Editing an antibody Fv against heat shock 70 kDa protein 12A

The target is heat shock 70 kDa protein 12A from Methylococcaceae, possibly a single domain of it: MRIDSDGNMELTAEENQDLMDRLDIPESEYDDPPVEIECVGIENEVATFKATNTKTGKSVEMVFDLMDDDD

The starting Fv, with its heavy chain (HC) and light chain (LC) each numbered sequentially: VH: QVQLQQSGPRLVRPSQTLSLTCAISGDSVSKPLVVWSWIRQSPSRGLEWLGRTYYFYMWVNDYAVSVKSRITVNPDTSRNQFTLQLNSVTPEDTALYYCARRSRLDRGTEIWGQGTLVTVSS VL: QSALTQPASVSGSPGQSITISCTGTSSDGVYLDYVSWYQQHPDKAPKVLLYEVSKRASGVSSRFSGSKSGNTASLTISGLQAEDQADYHCSSYLNKSIIVFGGGTKLTVL

Folding the sequences together gives this model.
Amino acid sequence: MRIDSDGNMELTAEENQDLMDRLDIPESEYDDPPVEIECVGIENEVATFKATNTKTGKSVEMVFDLMDDDD
Amino acid sequence: QVQLQQSGPRLVRPSQTLSLTCAISGDSVSKPLVVWSWIRQSPSRGLEWLGRTYYFYMWVNDYAVSVKSRITVNPDTSRNQFTLQLNSVTPEDTALYYCARRSRLDRGTEIWGQGTLVTVSS
Amino acid sequence: QSALTQPASVSGSPGQSITISCTGTSSDGVYLDYVSWYQQHPDKAPKVLLYEVSKRASGVSSRFSGSKSGNTASLTISGLQAEDQADYHCSSYLNKSIIVFGGGTKLTVL
């Protein structure tokens, strides 16, 4: 997971595919996946995001360490 | 060119609230992952980090333990500034106060305001 | 309970190299992975020299270098010049969200 120059979170293609698999999103929905991602908290320089399949309610958490700034 | 301009009273009486303003030009206080901080300096304690505010999907505040019960750092997006409030001051709060900017996306650039000397005295 | 300890003063002659230490009381190295160094001339705000131990801030001369070993970070100034006479401060994170400064070191160039 990376942050672009505008401060937006970006997933790699591999991370995005893993998210689709973990949320049980079928390939038929990949063009407009029913996924909402929200930041649920920031503590000790770690941002926690929750991704939710809006059709099933299944969710997974993802973390981003604000101190780990990959160039 | 980002610049920080500090303002506020130079004399505050004991038990009052110290309030300082840091006006920002050339950047936005709400720019994601840009950290806005207050630091003070005195001969007896040297440099002392007080606290910060920054935006990343939400506003985050962190404060030094020594002042956590008395401090508030507030962003003001409409005026493009951020403020320090320090309640219940004593003469030990007499110091040169600085605001500072550091971007998490450009960590090699850090900008400090000019400093405001605040005296806490009867 | 951790603090950053710096020597009160150091001195050197033009052209020499000097080293300023910054010692933490923490038993792990994570405390020092985010050490920054600041130069402060009289009546001026501090200016960042180094961040993340050894990375130079924008526009800072390669005469300034940083390292760490154990619980001690070091700032080295090579080819010492008269204008290097200033106060030098280290800082780091106490616990990821709290920043602490060392007591400062006065460098005299003789």
């Amino acid at each position: 997971m990376r942050i672009d120059s505008d401060g937006n979170m970006e997933l790699t293609a591999e991370e995005n595919q893993d998210l689709m698999d973990r949320l049980d999103i079928p390939e038929s929905e990949y063009d407009d996946p029913p996924v909402e991602i929200e930041c649920v908290g920031i503590e000790n320089e770690v941002a926690t995001f929750k991704a939710t399949n809006t059709k099933t309610g299944k969710s997974v958490e993802m973390v981003f360490d604000l101190m780990d700034d990959d160039d | 060119q980002v610049q920080l301009q500090q303002s506020g009273p130079r004399l505050v009486r004991p038990s009052q609230t110290l309030s300082l303003t840091c006006a920002i030009s050339g950047d936005s206080v709400s720019k994601p992952l840009v950290v806005w901080s207050w630091i003070r300096q005195s001969p007896s304690r040297g440099l002392e980090w007080l606290g910060r505010t920054y935006y990343f999907y939400m506003w985050v505040n962190d404060y030094a333990v020594s002042v956590k019960s008395r401090i508030t750092v507030n962003p003001d997006t409409s005026r493009n500034q951020f403020t320090l409030q320090l309640n219940s001051v004593t003469p030990e709060d007499t110091a040169l106060y600085y605001c500072a900017r550091r971007s998490r996306l450009d960590r090699g650039t850090e900008i400090w305001g000019q400093g405001t000397l605040v005296t806490v005295s009867s | 309970q951790s603090a950053l300890t710096q020597p009160a003063s150091v001195s050197g002659s033009p052209g020499q190299s000097i080293t300023i230490s910054c010692t933490g009381t923490s038993s792990d190295g994570v405390y020092l992975d985010y050490v920054s160094w600041y130069q402060q001339h009289p009546d001026k705000a501090p200016k960042v020299l180094l961040y993340e131990v050894s990375k130079r801030a924008s526009g800072v001369s390669s005469r300034f270098s940083g390292s760490k070993s154990g619980n001690t970070a070091s700032l080295t100034i090579s080819g010492l010049q008269a204008e290097d006479q200033a106060d030098y401060h280290c800082s780091s994170y106490l616990n990821k969200s709290i920043i602490v400064f060392g007591g400062g070191t006065k460098l005299t160039v003789l």

All structures and binding changes described here are computed predictions, untested by experiment.

Mutant 1. HC L33D, in CDR-H1, is far inferior to the starting design by the score. The leucine rests against target I3, whereas with aspartate the complex cannot be modelled reliably. A short, charged side chain is probably a poor partner for this nonpolar patch, where it would shed water without finding an opposite charge.

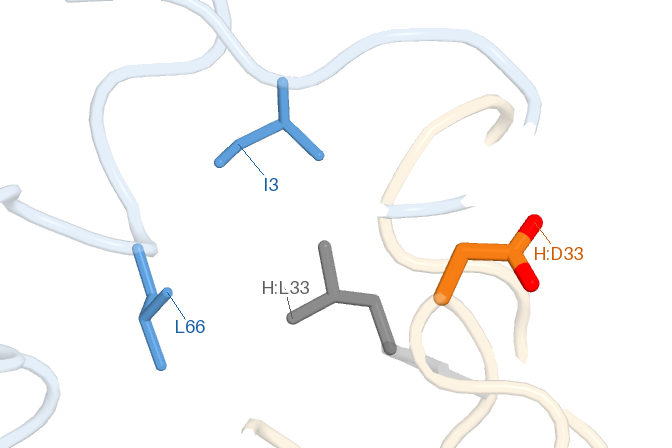
HC L33D is overlaid on the earlier design's pose, with the old side chain in gray, the new one in orange, and target I3 and L66 in blue. In every panel, a dashed line is a polar contact in that particular model; the text goes by what most predictions agree on, which may be fewer bonds.

Mutant 2. HC L33F/L105W, spanning CDR-H1 and CDR-H3, scores as inferior to the starting design. Beforehand, HC L33 contacts target I3, and HC L105 only grazes target I3, D4, S5 and G7. The mutant's placement on the target is uncertain. One or both rings may fit poorly, but the effects of the two edits cannot be separated.

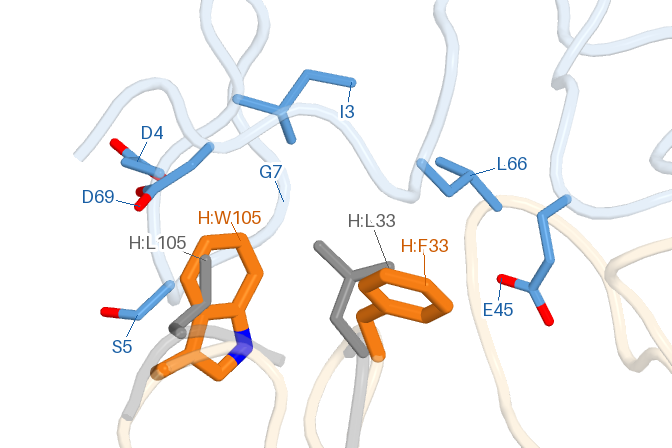
HC L33F/L105W is shown with target residues including I3, D4, S5, G7 and L66.

Mutant 3. LC Y34W, in CDR-L1, is about level with the starting design by the score. Either ring lies against target M67. Aromatic faces suit methionine, and the larger one appears to add nothing, so tyrosine stays.

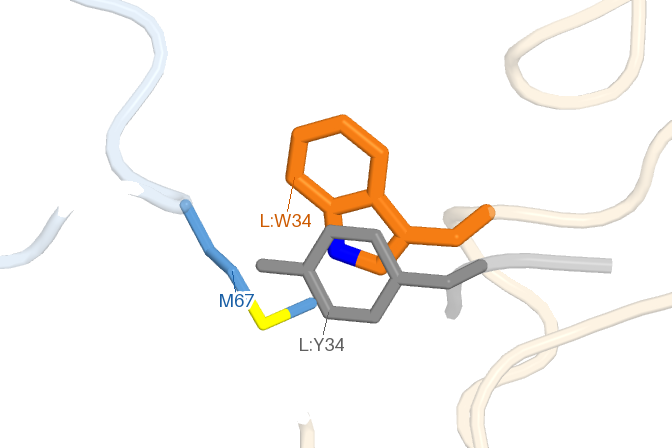
LC Y34W is shown beside target M67.

Mutant 4. With HC Y57V, in CDR-H2, the design is far inferior by the score. Tyrosine both covers target C39 and F49 and hydrogen-bonds to the backbone of target M9, while the valine mutant yields no dependable model. Valine probably lacks the reach and polar tip needed to do both jobs.

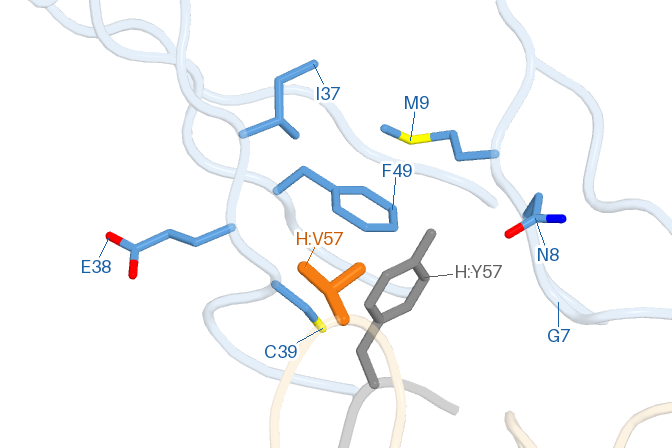
HC Y57V appears with target residues including G7, M9, C39 and F49.

Mutant 5. HC M58G, also in CDR-H2, is far inferior to the starting design by the score. Methionine lies along a target strand, across C39, G41 and I42. With glycine, no clear binding arrangement emerges. Removing the side chain presumably gives up this nonpolar contact and may also loosen the loop.

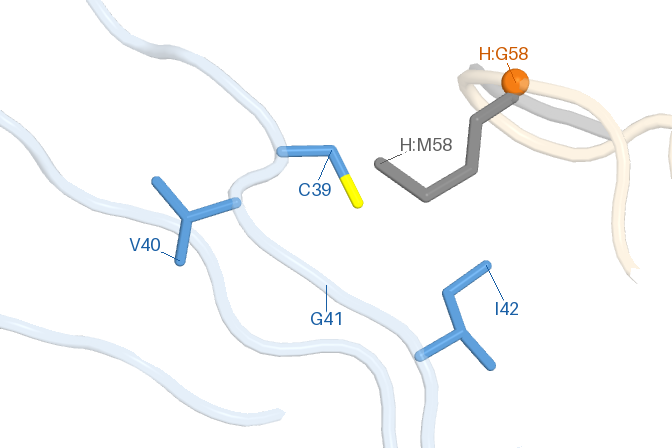
HC M58G is overlaid on the earlier design's pose beside target C39, V40, G41 and I42.

Mutant 6. The CDR-H2 edit HC F56Y is inferior by the score. Phenylalanine sits in a hydrophobic pocket formed by target I3, I42, A47, F49 and L66. Tyrosine gains a hydrogen bond to the backbone of target G7 but keeps only I42 and L66 from that pocket, and HC Y54 loses target L66. The hydroxyl seems to be accommodated at the expense of more valuable packing.

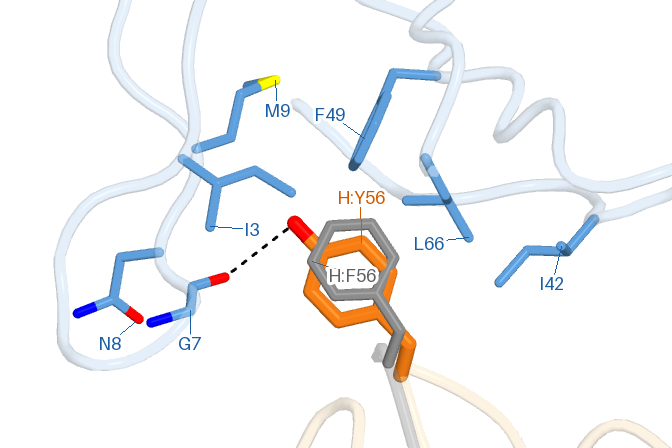
HC F56Y is shown among target residues including I3, G7, I42, F49 and L66.

Mutant 7. HC Y57K/LC Y93W, in CDR-H2 and CDR-L3, scores as inferior to the starting design. Lysine still touches target C39 and F49 but lacks the hydrogen bond to target M9. Tryptophan contacts target M67, as LC Y93 does. The lost bond and ring at HC 57 are plausible causes, although neither edit is tested alone.

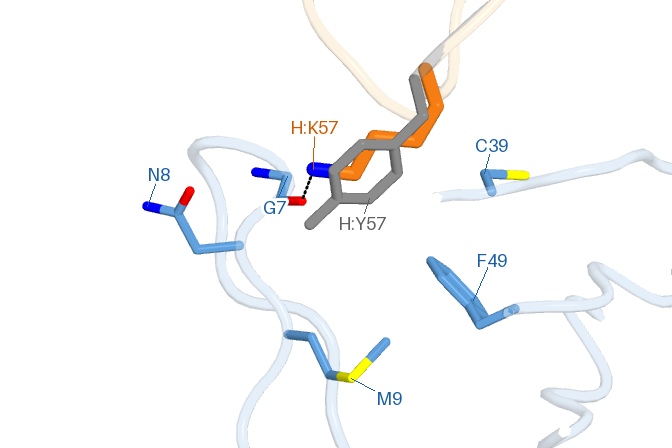
HC Y57K is shown with target G7, N8, M9, C39 and F49.

Mutant 8. HC L105W/LC I98T, in CDR-H3 and CDR-L3, is superior by the score, and both edits are carried forward in the best design so far. Tryptophan lies against target I3, D4 and S5, which leucine only skims. Neither residue at LC 98 has a lasting target contact. Elsewhere, HC Y57 moves its backbone hydrogen bond from target M9 to G7, HC L33 leaves target I3, and HC R104 trades a salt bridge with target E45 for a bond to the backbone of target D68. The broad ring may fill underused space, but the gain belongs to the pair of edits.

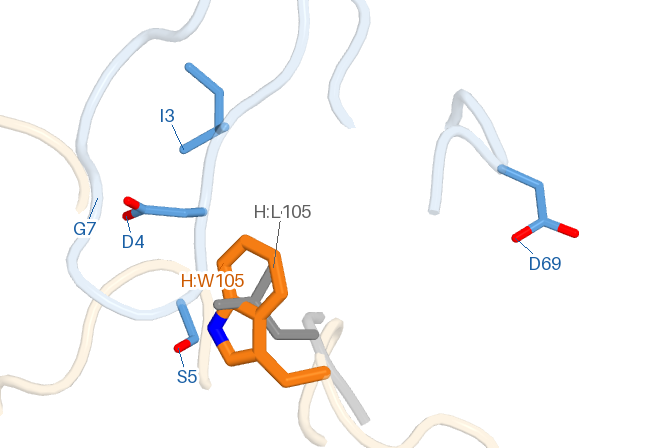
HC L105W is shown with target I3, D4, S5, G7 and D69.

Mutant 9. HC Y57V, now made in the new background, is inferior to the best design so far by the score. Valine keeps contact with target C39 and F49 but cannot hydrogen-bond to the backbone of target G7. Nearby contacts shift: for example, HC L33 regains target I3, HC F56 reaches target M9, and HC Y54 loses target L66. Nonpolar contact alone again seems insufficient at HC 57.

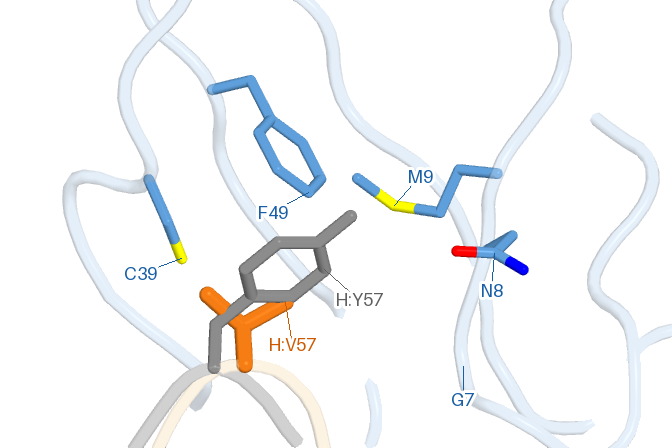
HC Y57V appears beside target G7, N8, M9, C39 and F49.

Mutant 10. HC L33M is inferior by the score. In the best design so far this leucine rests on target L66, and methionine does the same, so the contacts do not explain the result. Leucine's compact, branched shape may simply fit better than a flexible chain.

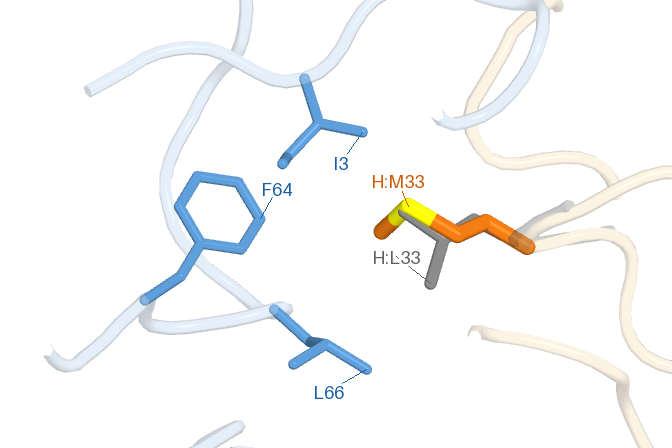
HC L33M is shown with target I3, F64 and L66.

Mutant 11. HC F56I gives a design that scores as inferior. Phenylalanine here touches target I3, I42, A47, F49, F64 and L66, of which isoleucine retains only I3. New contacts, from HC Y57 to target G7, HC M58 to target V40 and LC K96 to target M67, do not compensate. The pocket appears to need the size and flatness of a ring as well as a hydrophobic surface.

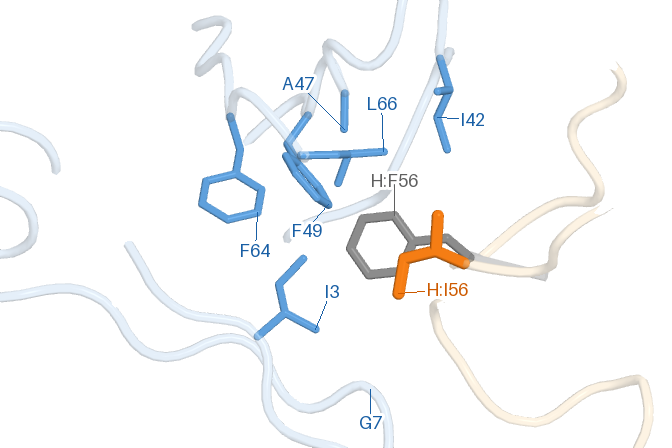
HC F56I is shown among target residues including I3, I42, A47, F49, F64 and L66.

Mutant 12. LC E52H, in CDR-L2, is inferior to the best design so far by the score. Glutamate sits near target D69, another negative charge, while histidine hardly reaches that residue. Easing the repulsion would be expected to help, so these contacts leave the outcome unexplained.

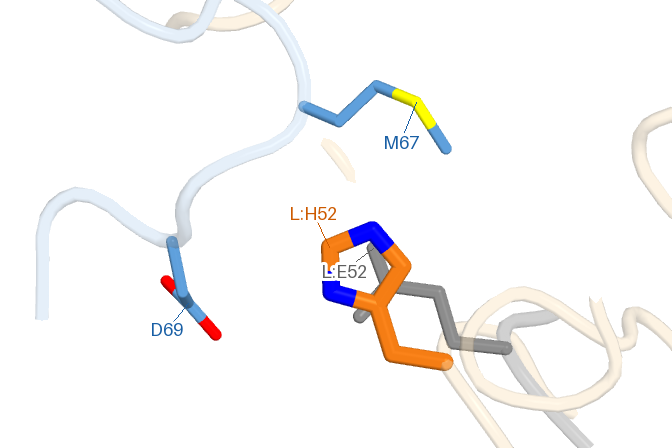
LC E52H appears with target M67 and D69.

Mutant 13. The CDR-H1 edit HC P32R scores as inferior. Proline lies against target D6 and G7. Arginine keeps the G7 contact and adds hydrogen bonds to target N8 and the G7 backbone, while HC Y57 switches its own bond from target G7 back to M9. HC L33 and HC W105 also gain contacts. These additions may be outweighed by the loss of proline's rigidity or its fit against target D6.

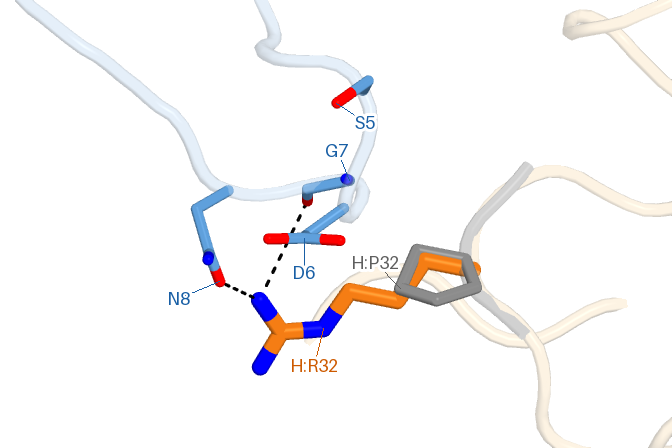
HC P32R is shown beside target S5, D6, G7 and N8.

Mutant 14. With HC R107G, in CDR-H3, the design is inferior by the score. Arginine forms a salt bridge with target D69 and a hydrogen bond to the backbone of target D68, and glycine keeps neither. HC R104 also releases target D68 and returns to target E45. A long, positive side chain probably helps hold the target's acidic tail.

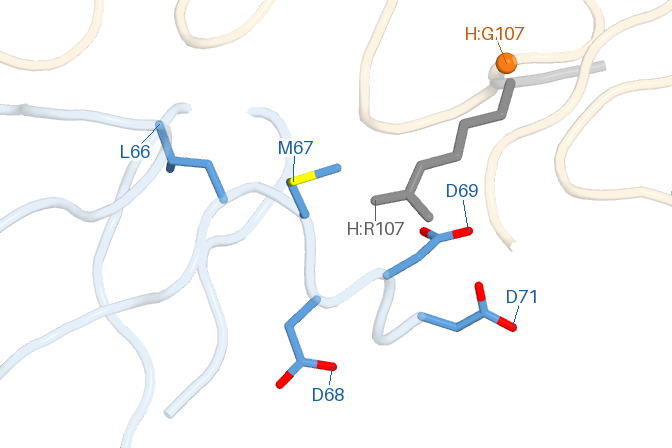
HC R107G is shown with target L66, M67, D68, D69 and D71.

Mutant 15. HC R104I, in the same loop, is far inferior by the score. Arginine leans on target F64 and hydrogen-bonds to the backbone at target L66 and D68. The isoleucine mutant cannot be placed with confidence. Its shorter side chain donates no hydrogen bonds, which likely removes an anchor for the tail.

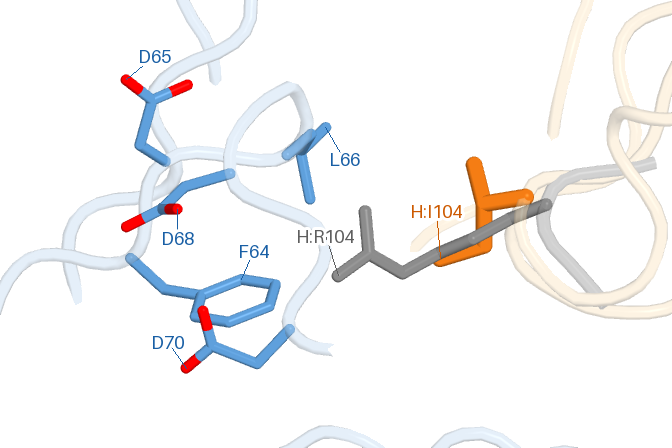
HC R104I appears with target F64, D65, L66, D68 and D70.

Mutant 16. LC K96R, in CDR-L3, is superior by the score and is carried forward. In the preceding design, lysine merely brushes target N44 and E45. Arginine forms a salt bridge with target D65, hydrogen-bonds to the backbone of target N44, and lies against target N44 and M67. LC Y31 also meets target M67, although HC Y54 loses target L66. Arginine's longer reach and forked tip seem to let it engage several partners at once.

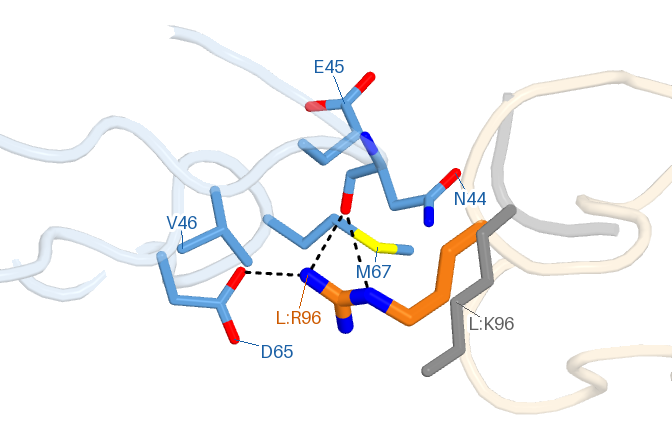
LC K96R is shown with target N44, E45, V46, D65 and M67.

Mutant 17. HC R52K, in CDR-H2, scores as superior to the best design so far and is kept. Both residues form a salt bridge with target E45. The visible change is at HC Y54, which gains a hydrogen bond to target E45 and settles against target E45 and L66. The slimmer lysine may preserve the charge pair while making room for this neighbor.

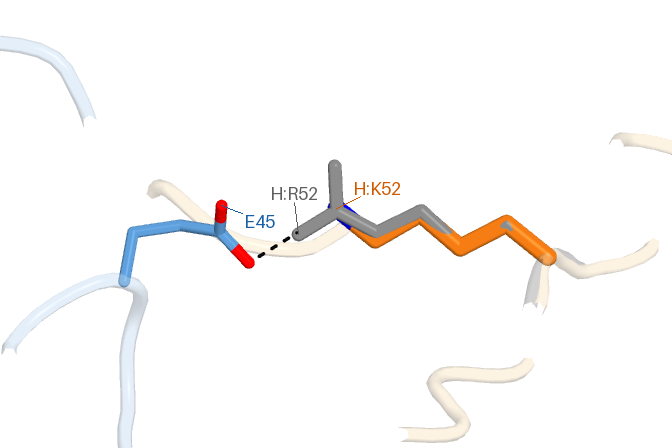
HC R52K is shown beside target E45.

Mutant 18. LC R96W is inferior by the score. Tryptophan maintains contact with target M67 but gives up the salt bridge with target D65 and the bond to the backbone of target N44. HC Y54 also loses its packing against target E45. Arginine's advantage therefore appears to come from well-placed polar contacts that bulk cannot replace.

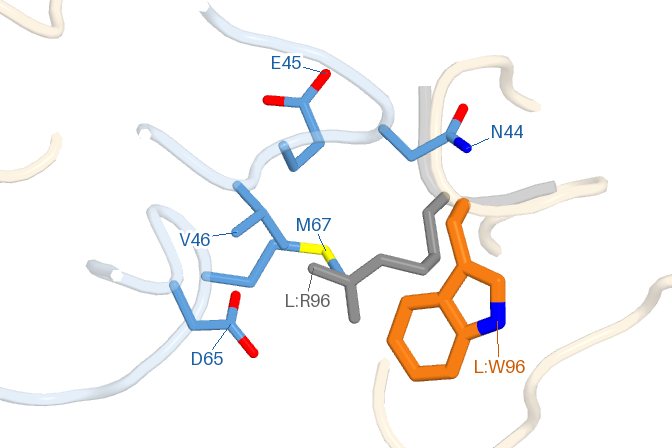
LC R96W appears with target N44, E45, V46, D65 and M67.

The best design overall is mutant 17, which carries HC R52K/L105W and LC K96R/I98T. It is far superior to the starting design by the score, and its interface is predicted with confidence.

Its sequence is: VH: QVQLQQSGPRLVRPSQTLSLTCAISGDSVSKPLVVWSWIRQSPSRGLEWLGKTYYFYMWVNDYAVSVKSRITVNPDTSRNQFTLQLNSVTPEDTALYYCARRSRWDRGTEIWGQGTLVTVSS VL: QSALTQPASVSGSPGQSITISCTGTSSDGVYLDYVSWYQQHPDKAPKVLLYEVSKRASGVSSRFSGSKSGNTASLTISGLQAEDQADYHCSSYLNRSTIVFGGGTKLTVL

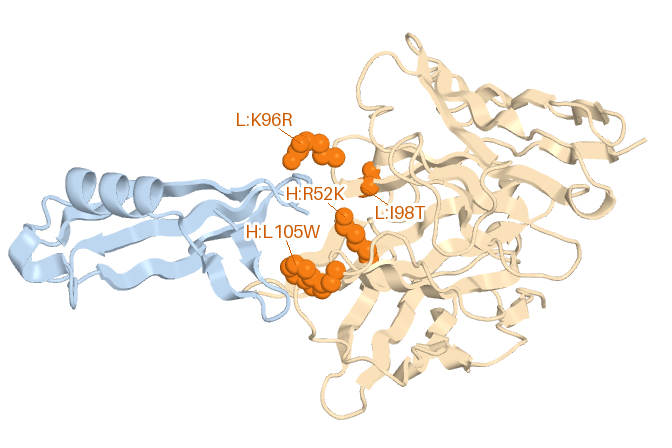
The final complex is shown with the target in pale blue, the binder in pale orange, and the side chains that differ from the start as orange spheres.

Against this target, the predictions favor a closely fitted hydrophobic center built on CDR-H2. Phenylalanine at HC 56 fills the pocket of target I3, I42, A47, F49 and L66. Tyrosine at HC 57 combines packing on target C39 and F49 with a backbone hydrogen bond, and methionine at HC 58 covers the strand from target C39 to I42. Alongside, proline is preferred at HC 32 and leucine at HC 33. Tryptophan at HC 105 covers target I3 to S5, although its benefit is seen only together with LC I98T. Aromatic rings at LC 34 and LC 93 meet target M67.

Around this center, the predictions favor positive side chains sized to the target's acidic loops. Arginines at HC 104 and HC 107 hold the tail from target L66 to D70, arginine at LC 96 links target N44 and D65, and lysine at HC 52 pairs with target E45.

The predictions weigh most heavily against placing an acid at HC 33 or shortening HC Y57, M58 or R104. They also disfavor a hydroxyl or a smaller side chain at HC 56, and an aromatic ring at LC 96. An added hydrogen bond, as in HC F56Y or P32R, or a removed like charge, as in LC E52H, is not by itself enough to improve predicted binding.